Editing a nanobody against an HTH tetR-type domain-containing protein

The target is an HTH tetR-type domain-containing protein: MPKQVDPEARRRHVVDALFRVVVRDGLQRTSLRAVADEAGLNIGSLRHYFSGQQELMRFAMRSMLERVAVRLVDRVDEIGELVDYSRREQLALCTELLAELLPLDAHRRAEVTVFLDFNTAARTDPSLADLSRQTAEGVRDLVRRVLGRLDDAGTLRPGLDRAVETEKLASLVDGLGLNGVLHPEVLDPDLCHAVLRAHIEGLAR

The starting nanobody, numbered sequentially along its chain, is: QVQLVETGGGLVQPGGSLRLSCTASGFSVSEYIMTWYRQAPGKQRELVAVIYSIDGRTNYTDSVRGRFTISRDNTKNMVYLQMNSLKPEDTAVYYCNVLWSSSWGQGTQVTVSS

This is the structural model for those sequences.
């Protein structure tokens, strides 16, 4: 009788291998064979997850979104109520929460790489549009939450247009991600973090 | 068009239980991170529970951990929230959603009072 495999453990193993290949080769050049070799699996085993390039790309994107979501939920739980912190602490906590979206270490760099490669492909492929839209909404949801919590705590400057400030901060996060991946010699992790921090501190009264 | 319909709310005494249901259409609940949020009067909507698609792991806000359980039935395309040991502080409108979606249903009212 064939040995039963824990489906969740197998899926996690495949995701880890997939991300190593994406960092190495880019999403568009990642093949089923490359992932199978990296995972130490035969290629037939992967066809349960994806059977072609489009499905591989969607699986990579969904997997990236879940890894990011886990860390964001964990951080929000750790923070609790912003009103319980000093103004300085509130701004620092919000900075660290949004920093989960920046390419500040190997894991986050891989995630931003998947994000960039997928959205480049989604620009011309309608079958990827739903996940591309989900990522845009995800960033904005997090930003709106940060601004709302700062406002509830009395820390946010009065008179800000929340819709405009949401797009400003979302655009900053995307731009830091793009340039942090493409030009790490110019926008290194420390500077990337410092730019985010400076913007967040500028929101305060 | 993605649609989520929440049901199962009601009036319950402190210490009681309720089970909320979320019927999804237009997408498969098995392929997305599914959540329950709640909004008490005068408060912002807050995340209550999450169930992840990749590994089926669940997580909860501290105030409900150990009392609430999120689950899903992929064949019926439904998500559930089992709420036990209810407290007056749990009084809110409860919403089911895909994580990071801006499209909200009507929600279902849960009221915990003696």
């Amino acid at each position: 009788m064939p040995k039963q495999v824990d489906p969740e453990a197998r899926r996690r193993h495949v995701v880890d291998a997939l991300f190593r290949v994406v960092v190495r080769d880019g999403l568009q050049r990642t093949s089923l064979r490359a992932v199978a070799d990296e995972a130490g699996l035969n290629i037939g085993s992967l066809r349960h997850y994806f059977s072609g390039q489009q499905e591989l790309m969607r699986f990579a994107m969904r997997s990236m979104l879940e890894r990011v979501a886990v860390r964001l939920v964990d951080r929000v739980d750790e923070i609790g109520e912003l009103v319980d912190y000093s103004r300085r602490e509130q701004l620092a906590l919000c900075t660290e929460l949004l920093a989960e979206l920046l390419p500040l270490d190997a894991h986050r760099r891989a995630e931003v790489t998947v994000f960039l490669d997928f959205n480049t492909a989604a620009r011309t492929d309608p079958s990827l549009a739903d996940l591309s839209r989900q990522t845009a909404e995800g960033v904005r949801d997090l930003v709106r939450r940060v601004l709302g919590r700062l406002d509830d705590a009395g820390t946010l400057r009065p008179g800000l247009d929340r819709a405009v400030e949401t797009e400003k901060l979302a655009s900053l996060v995307d731009g830091l991600g793009l340039n942090g991946v493409l030009h790490p010699e110019v926008l290194d992790p420390d500077l990337c973090h410092a730019v985010l921090r400076a913007h967040i501190e500028g929101l305060a009264r | 068009q993605v649609q989520l319909v929440e049901t199962g709310g009601g009036l319950v005494q402190p210490g009681g239980s309720l089970r909320l249901s979320c019927t999804a259409s237009g997408f498969s609940v098995s392929e997305y991170i599914m959540t329950w949020y709640r909004q008490a009067p005068g408060k912002q909507r807050e995340l209550v529970a999450v169930i992840y698609s990749i590994d089926g792991r669940t997580n909860y806000t501290d105030s409900v951990r150990g009392r609430f359980t999120i689950s899903r039935d992929n064949t019926k395309n439904m998500v559930y929230l089992q709420m036990n040991s209810l407290k007056p502080e749990d009084t809110a409108v409860y919403y089911c959603n895909v994580l990071w979606s801006s499209s909200w249903g009507q929600g279902t009212q849960v009221t915990v009072s003696s």

Nothing here is measured in the laboratory; all structures and outcomes are computed predictions.

Modelling S102→D suggests much poorer binding to the target. The binder's S102, in CDR3, has no lasting contact at the start, yet with aspartate there the nanobody cannot be placed reliably. Repulsion from the target's nearby E137 is one possible cause. The starting sequence remains the working design.

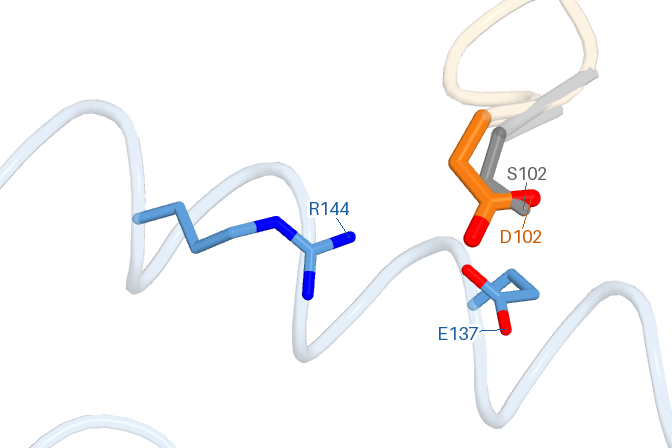
S102→D is laid onto the earlier pose near target E137 and R144, with the old side chain in gray, the new one in orange and target residues in blue. Throughout, dashed lines are the polar contacts of just the one model drawn; some don't hold up in repeat predictions, and the text doesn't count them.

Once L99→Q is introduced, the nanobody is predicted to become a much weaker binder. Its L99, also in CDR3, only grazes target A69 and Q134, but the glutamine variant has no dependable binding position. Such light contacts do not explain the loss, though a polar amide may fit poorly where leucine supports the loop. The edit is dropped.

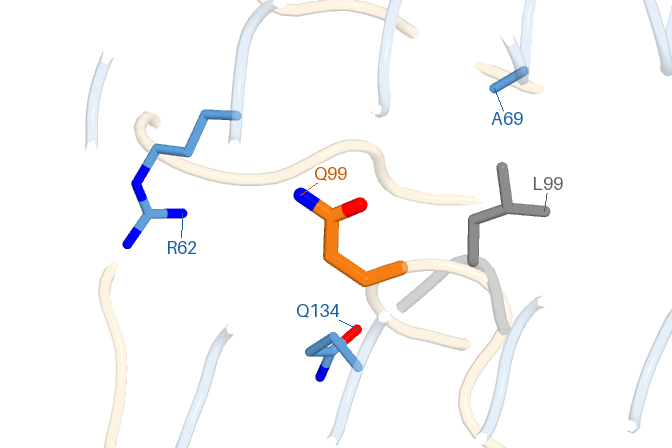
L99→Q is overlaid on the earlier pose beside target R62, A69 and Q134.

The predicted binding outlook for W100→K is strongly negative. This CDR3 tryptophan rests against target A69, L72, G138 and D141, bridging two helical stretches. With lysine, no convincing complex emerges. A flexible, charged chain is presumably a poor substitute for a broad ring on this largely nonpolar patch, even with an aspartate nearby. The binder keeps W100.

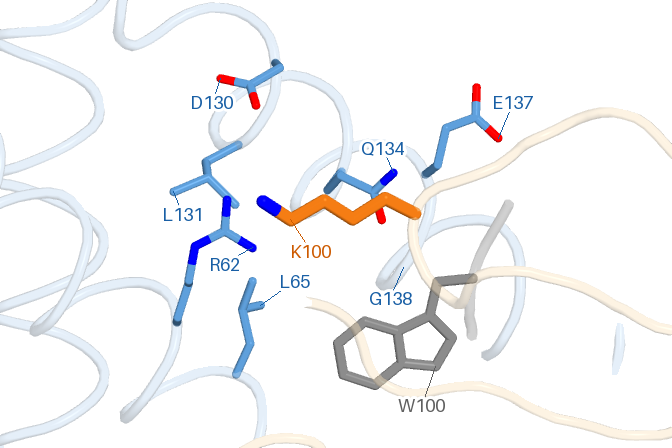
W100→K is placed on the earlier pose among target residues including L65, Q134, E137 and G138.

D55→S probably improves binding greatly, according to the model. The binder's D55, in CDR2, holds a negative charge close to another on target E66. Serine removes that charge and forms hydrogen bonds with E66, one involving backbone. Elsewhere, the binder's L99 gains a backbone hydrogen bond with target Q134. Trading repulsion for a small hydrogen-bond donor is the likely benefit, and this variant becomes the working design.

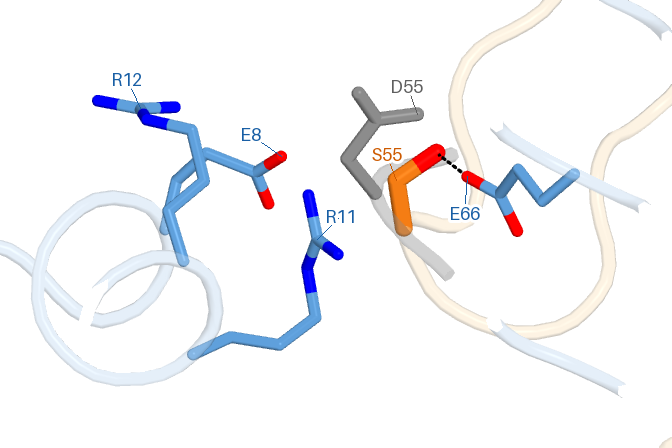
D55→S is shown with target E8, R11, R12 and E66.

Given I33→M + S55→Y + W100→D, the model expects sharply diminished binding. In the working design, I33 of CDR1 leans on target E66, the binder's S55 hydrogen-bonds to the same glutamate, and its W100 covers the patch around target L72. The variant has no trustworthy placement. Replacing a ring with an acid near target D141 looks costly, but the three effects cannot be separated. None of the edits is kept.

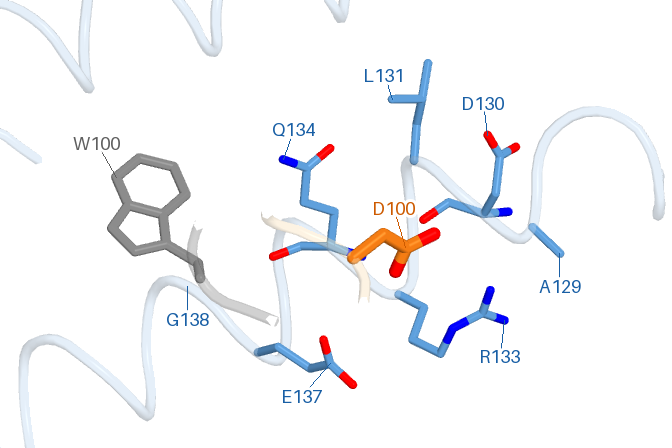
W100→D is laid onto the earlier pose near target D130, Q134, E137 and G138.

With Y52→F, the predicted interface is far worse than that of the working design. Either ring at this CDR2 position lies against target E66, A69 and V70, and the binder's N59 even gains a hydrogen bond to target D77. The contacts therefore do not explain the result. Because the two side chains differ only by a hydroxyl, that group appears to matter, and tyrosine stays.

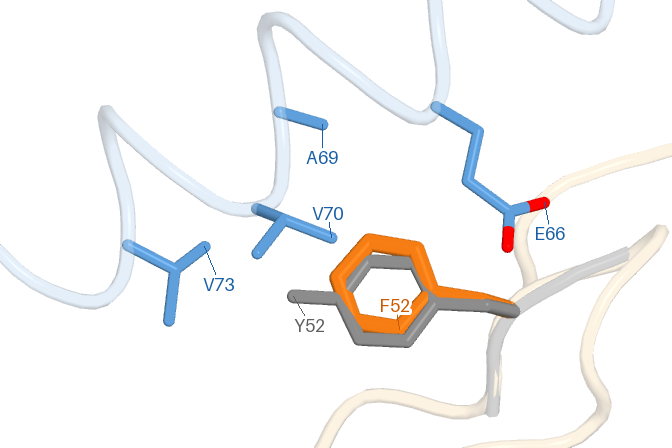
Y52→F is shown beside target E66, A69, V70 and V73.

Modelling S53→N + I54→L + S101→T suggests better binding. In CDR2, N53 brushes target R62 and E66 as serine does, and in CDR3, T101 remains only lightly in touch with target E137. The binder's L54 retains the packing against target R11 and R62 and the backbone hydrogen bond with E66, while exchanging target F59 for S63. Its W100 also picks up target L65 and V68. A fuller seating of the tryptophan may account for the gain, although no single edit can be credited. All three join S55 in the working design.

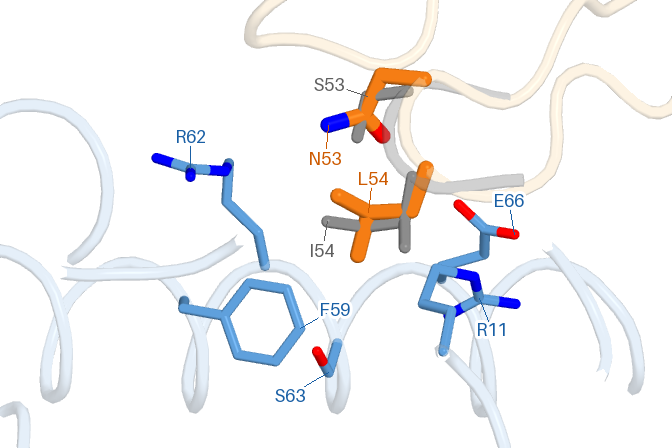
I54→L and S53→N are shown with target R11, F59, R62, S63 and E66.

Once S55→G + R57→K + N59→S is introduced into CDR2, predicted binding becomes much weaker. Glycine gives up the hydrogen bonds to target E66 and only skims target E8. Lysine, like the arginine it replaces, hardly reaches target V70. Serine at binder position 59 loses the hydrogen bond to target D74 and just grazes V73. The binder's L54 gains packing against target E66, but its S102 loses a backbone hydrogen bond that the working design makes with target E137. The missing hydrogen bonds plausibly explain the decline, and the variant is set aside.

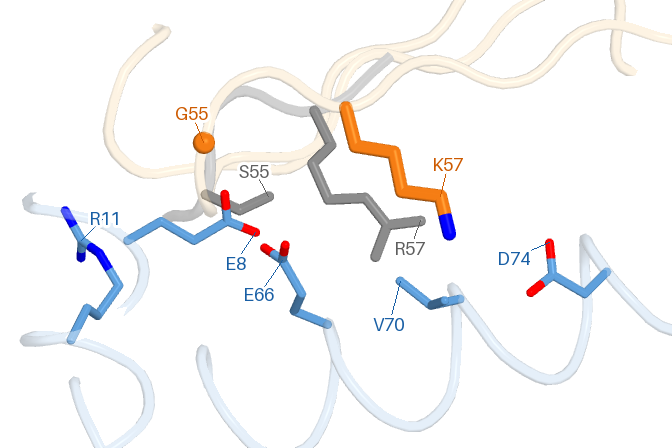
S55→G and R57→K appear with target E8, R11, E66, V70 and D74.

For Y52→N, the computed outlook is strongly negative. The binder's tyrosine spans target E66, A69 and V70, whereas the asparagine variant finds no reliable position. A short amide can form hydrogen bonds but probably cannot cover this helical surface as tyrosine does. The working design is unchanged.

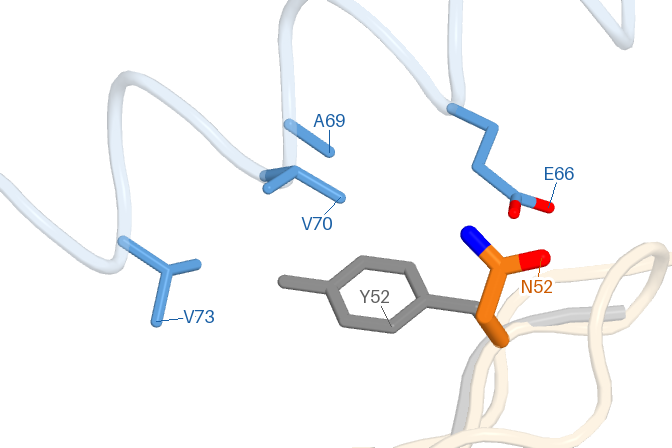
Y52→N is overlaid on the earlier pose by target E66, A69, V70 and V73.

Y52→H probably impairs binding severely, the model indicates. Histidine offers a smaller, more polar ring in place of the one lying on target E66, A69 and V70, and the arrangement of the complex becomes uncertain. Together with phenylalanine and asparagine, this suggests that neither a ring nor polarity is enough, and that the site prefers tyrosine's particular shape and hydroxyl. The edit is discarded.

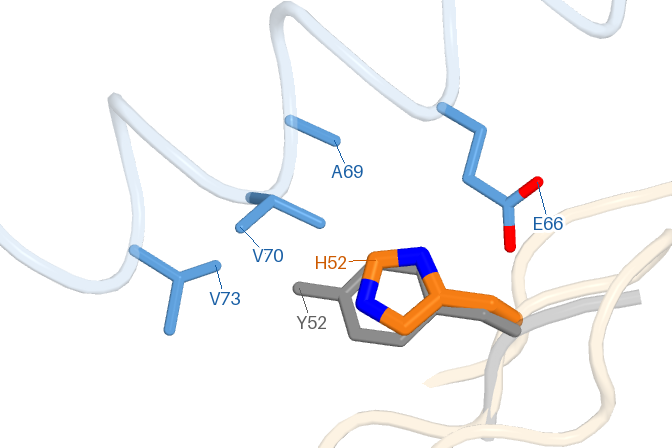
Y52→H is drawn with target E66, A69, V70 and V73.

Given E31→D + I33→L + V50→I, binding is expected to be greatly diminished. In CDR1, the shorter D31 loses the salt bridge to target R58 and only brushes R62, while the binder's L33 rests on target L65 instead of E66. In CDR2, I50 lacks even valine's faint contact with target V73. The binder's L54 gains target F59, but its framework L47 leaves target V73 and its S102 loses the bond to target E137. Chemically conservative edits can apparently disturb much of an interface by altering reach and branching. These are not carried forward.

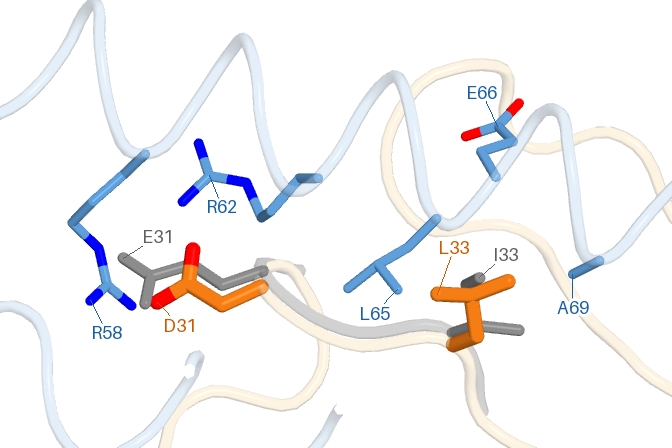
I33→L and E31→D are shown with target R58, R62, L65, E66 and A69.

The modelled interface for I33→V + Y52→D + R57→D is far worse than that of the working design. The edits replace two binder residues that press on target E66 and one that skims target V70, and no credible complex results. Losing tyrosine is damaging even alone, and two new acids near the target's E66 and D74 may add repulsion. The working design stands.

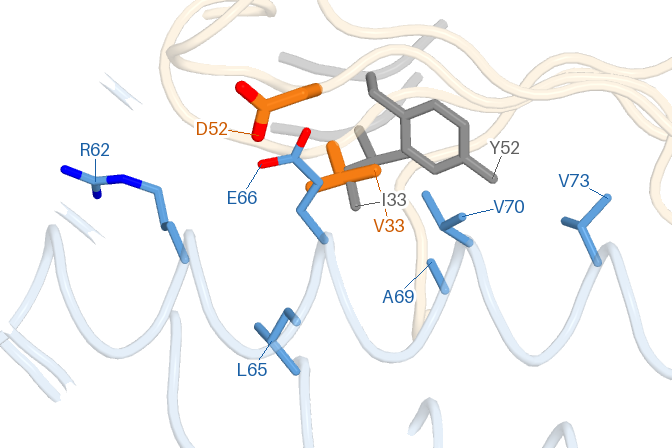
Y52→D and I33→V appear among target R62, L65, E66, A69, V70 and V73.

Modelling I33→S + V50→I + Y52→F suggests much poorer binding. Before the edits, the binder's I33 and Y52 both lie against target E66, and its V50 lightly meets target V73. Afterwards its placement is too uncertain to assign contacts. Y52→F already carries a large predicted penalty alone, so the variant says little about the other two edits. All are dropped.

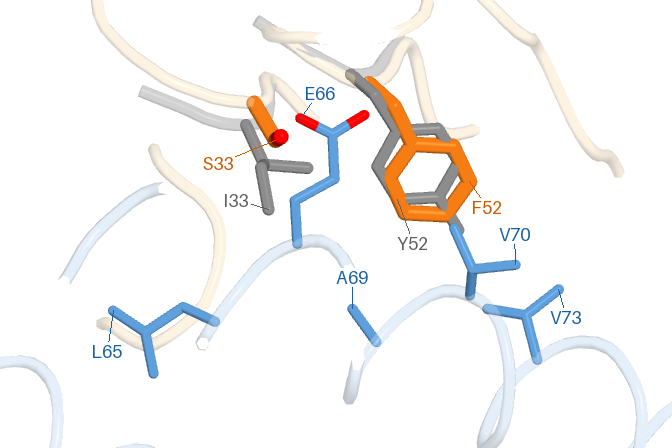
Y52→F and I33→S are drawn with target L65, E66, A69, V70 and V73.

Once S55→N is introduced, the nanobody is expected to be a far weaker binder. Serine hydrogen-bonds with target E66, but the asparagine variant settles into no clear position. Asparagine is also neutral and can donate hydrogen bonds, so avoiding negative charge seems insufficient here. Serine's compact geometry probably matters too, and it is retained.

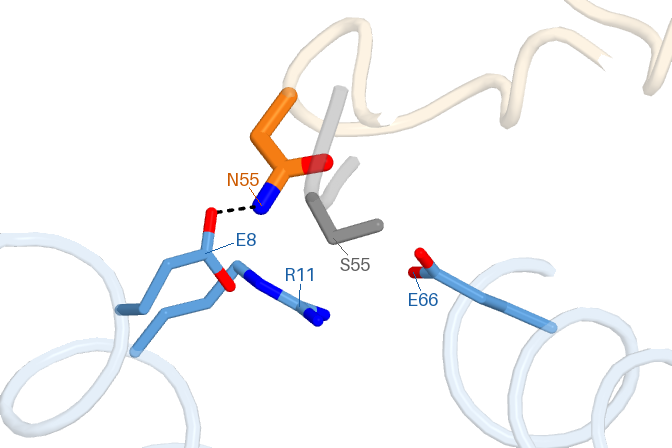
S55→N is shown near target E8, R11 and E66.

The predicted outlook for Y32→W + S55→A + L99→F is negative. In CDR1, Y32 hydrogen-bonds to target D130 and rests on L131, whereas the new tryptophan lies on target L65, V68, A69, L72 and G138. The binder's A55 touches target E66 without serine's hydrogen bonds. Its F99 trades a backbone hydrogen bond with target Q134 for one with R145, and meets target L72, V73, V76 and L142. The nanobody sits differently, with its W32 on the patch that its W100 covers in the working design. The new packing apparently fails to repay what is lost, and the variant is not adopted.

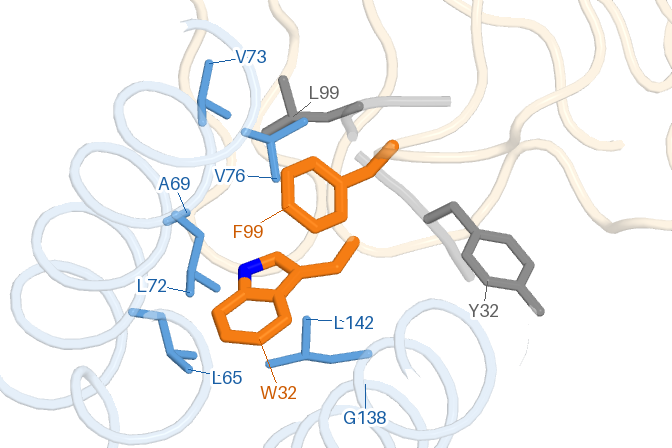
Y32→W and L99→F are shown with the old binder laid onto the new pose, near target L65, A69, L72, V73, V76, G138 and L142.

Y52→S + W100→Y + S102→Y is predicted to impair binding severely. It removes the ring lying on target E66, A69 and V70, shrinks the ring between target L72 and G138, and adds bulk where the binder has a backbone hydrogen bond with target E137. The model cannot place this variant with confidence. Disturbing both aromatic contacts is a plausible cause, though each edit's share is unknown. None is kept.

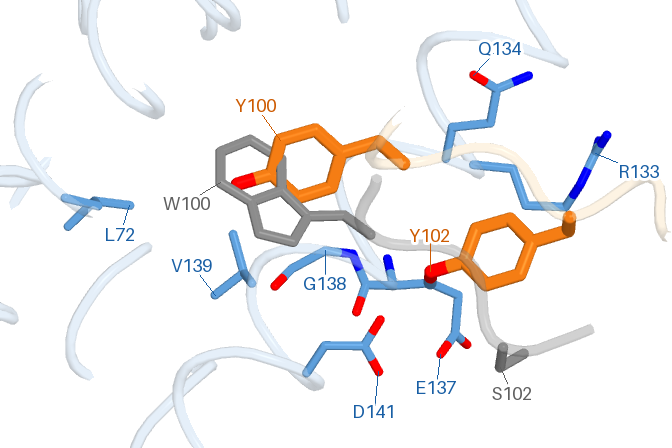
W100→Y and S102→Y appear with target residues including L72, Q134, E137, G138 and D141.

Given N53→W + L54→I + L99→F, the model expects diminished binding. Where asparagine makes only light contact, the binder's W53 lies against target F59 and R62 and has a backbone hydrogen bond with E66. Its I54 leaves target R62, adds packing with V15 and E66, and gains a backbone hydrogen bond with R11. Its F99 keeps the bond to target Q134 and adds A69, while framework D62 gains a backbone hydrogen bond with target D77. However, the binder's W100 shifts from target V68, A69 and D141 toward T135 and V139. That displacement may outweigh the added contacts. The working design stays as it is.

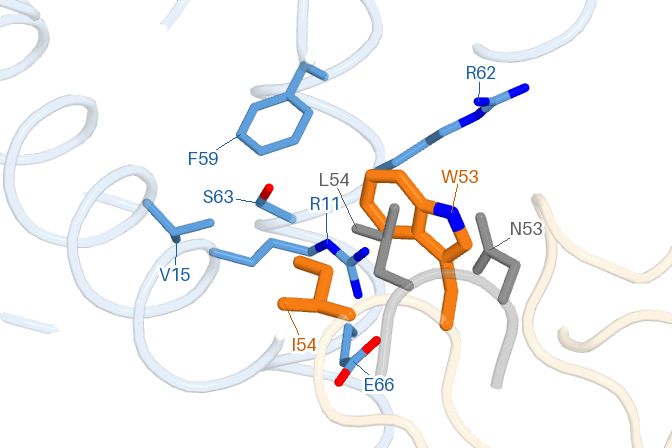
L54→I and N53→W are drawn with target R11, V15, F59, R62, S63 and E66.

With S102→K, the computed interface is worse than that of the working design. The backbone hydrogen bond with target E137 disappears, and lysine brings its positive charge close to target R144. The binder's W100 also loses target V68, although its E31 gains a salt bridge with target R62. Since aspartate also fares badly at binder position 102, a site flanked by both charges may suit a small neutral residue. Serine stays.

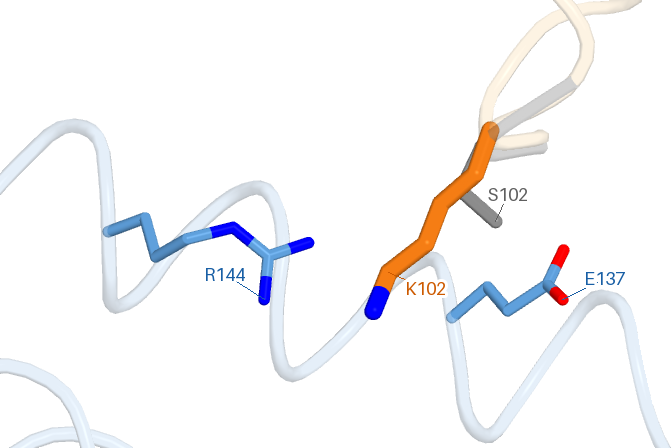
S102→K is shown with target E137 and R144.

The best design overall carries S53→N + I54→L + D55→S + S101→T. Its interface is modelled with confidence, and it is predicted to bind far better than the starting nanobody.

Its sequence is: QVQLVETGGGLVQPGGSLRLSCTASGFSVSEYIMTWYRQAPGKQRELVAVIYNLSGRTNYTDSVRGRFTISRDNTKNMVYLQMNSLKPEDTAVYYCNVLWTSSWGQGTQVTVSS

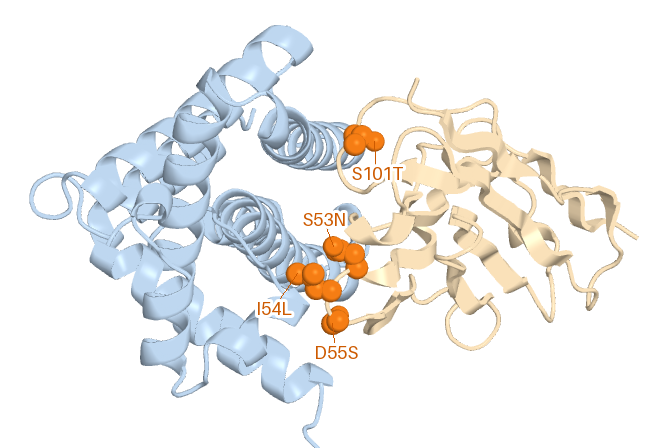
The whole final complex is shown with the target in pale blue, the binder in pale orange and the side chains that differ from the start as orange spheres.

The predictions favor a binder with two particular aromatic residues against the target's helices. One is tryptophan at position 100, covering target L65, V68, A69, L72, G138 and D141. The other is tyrosine at 52, lying on target E66, A69 and V70, where even phenylalanine falls far short. They also favor a small, neutral hydrogen-bond donor facing target E66: serine at binder position 55 gives the only gain traced to a single edit. The binder's N53, L54 and T101 are favored as a group, while single edits support a nonpolar leucine at 99 and an uncharged serine at 102.

Around this core, the preferred model pairs binder E31 with target R58, binder Y32 with target D130, binder I33 with target E66, and binder N59 with target D74, although these positions are edited only in combination. The unedited framework contributes L47 against target V73 and a salt bridge from its R65 to target D77, which also lies near the like-charged binder D62. The predictions argue against an acid at binder position 55, either charge at 102, a charged replacement for W100 and any of the tested substitutes for Y52. They also disfavor combinations of bulkier residues that gain contacts while shifting the binder or unseating its tryptophan.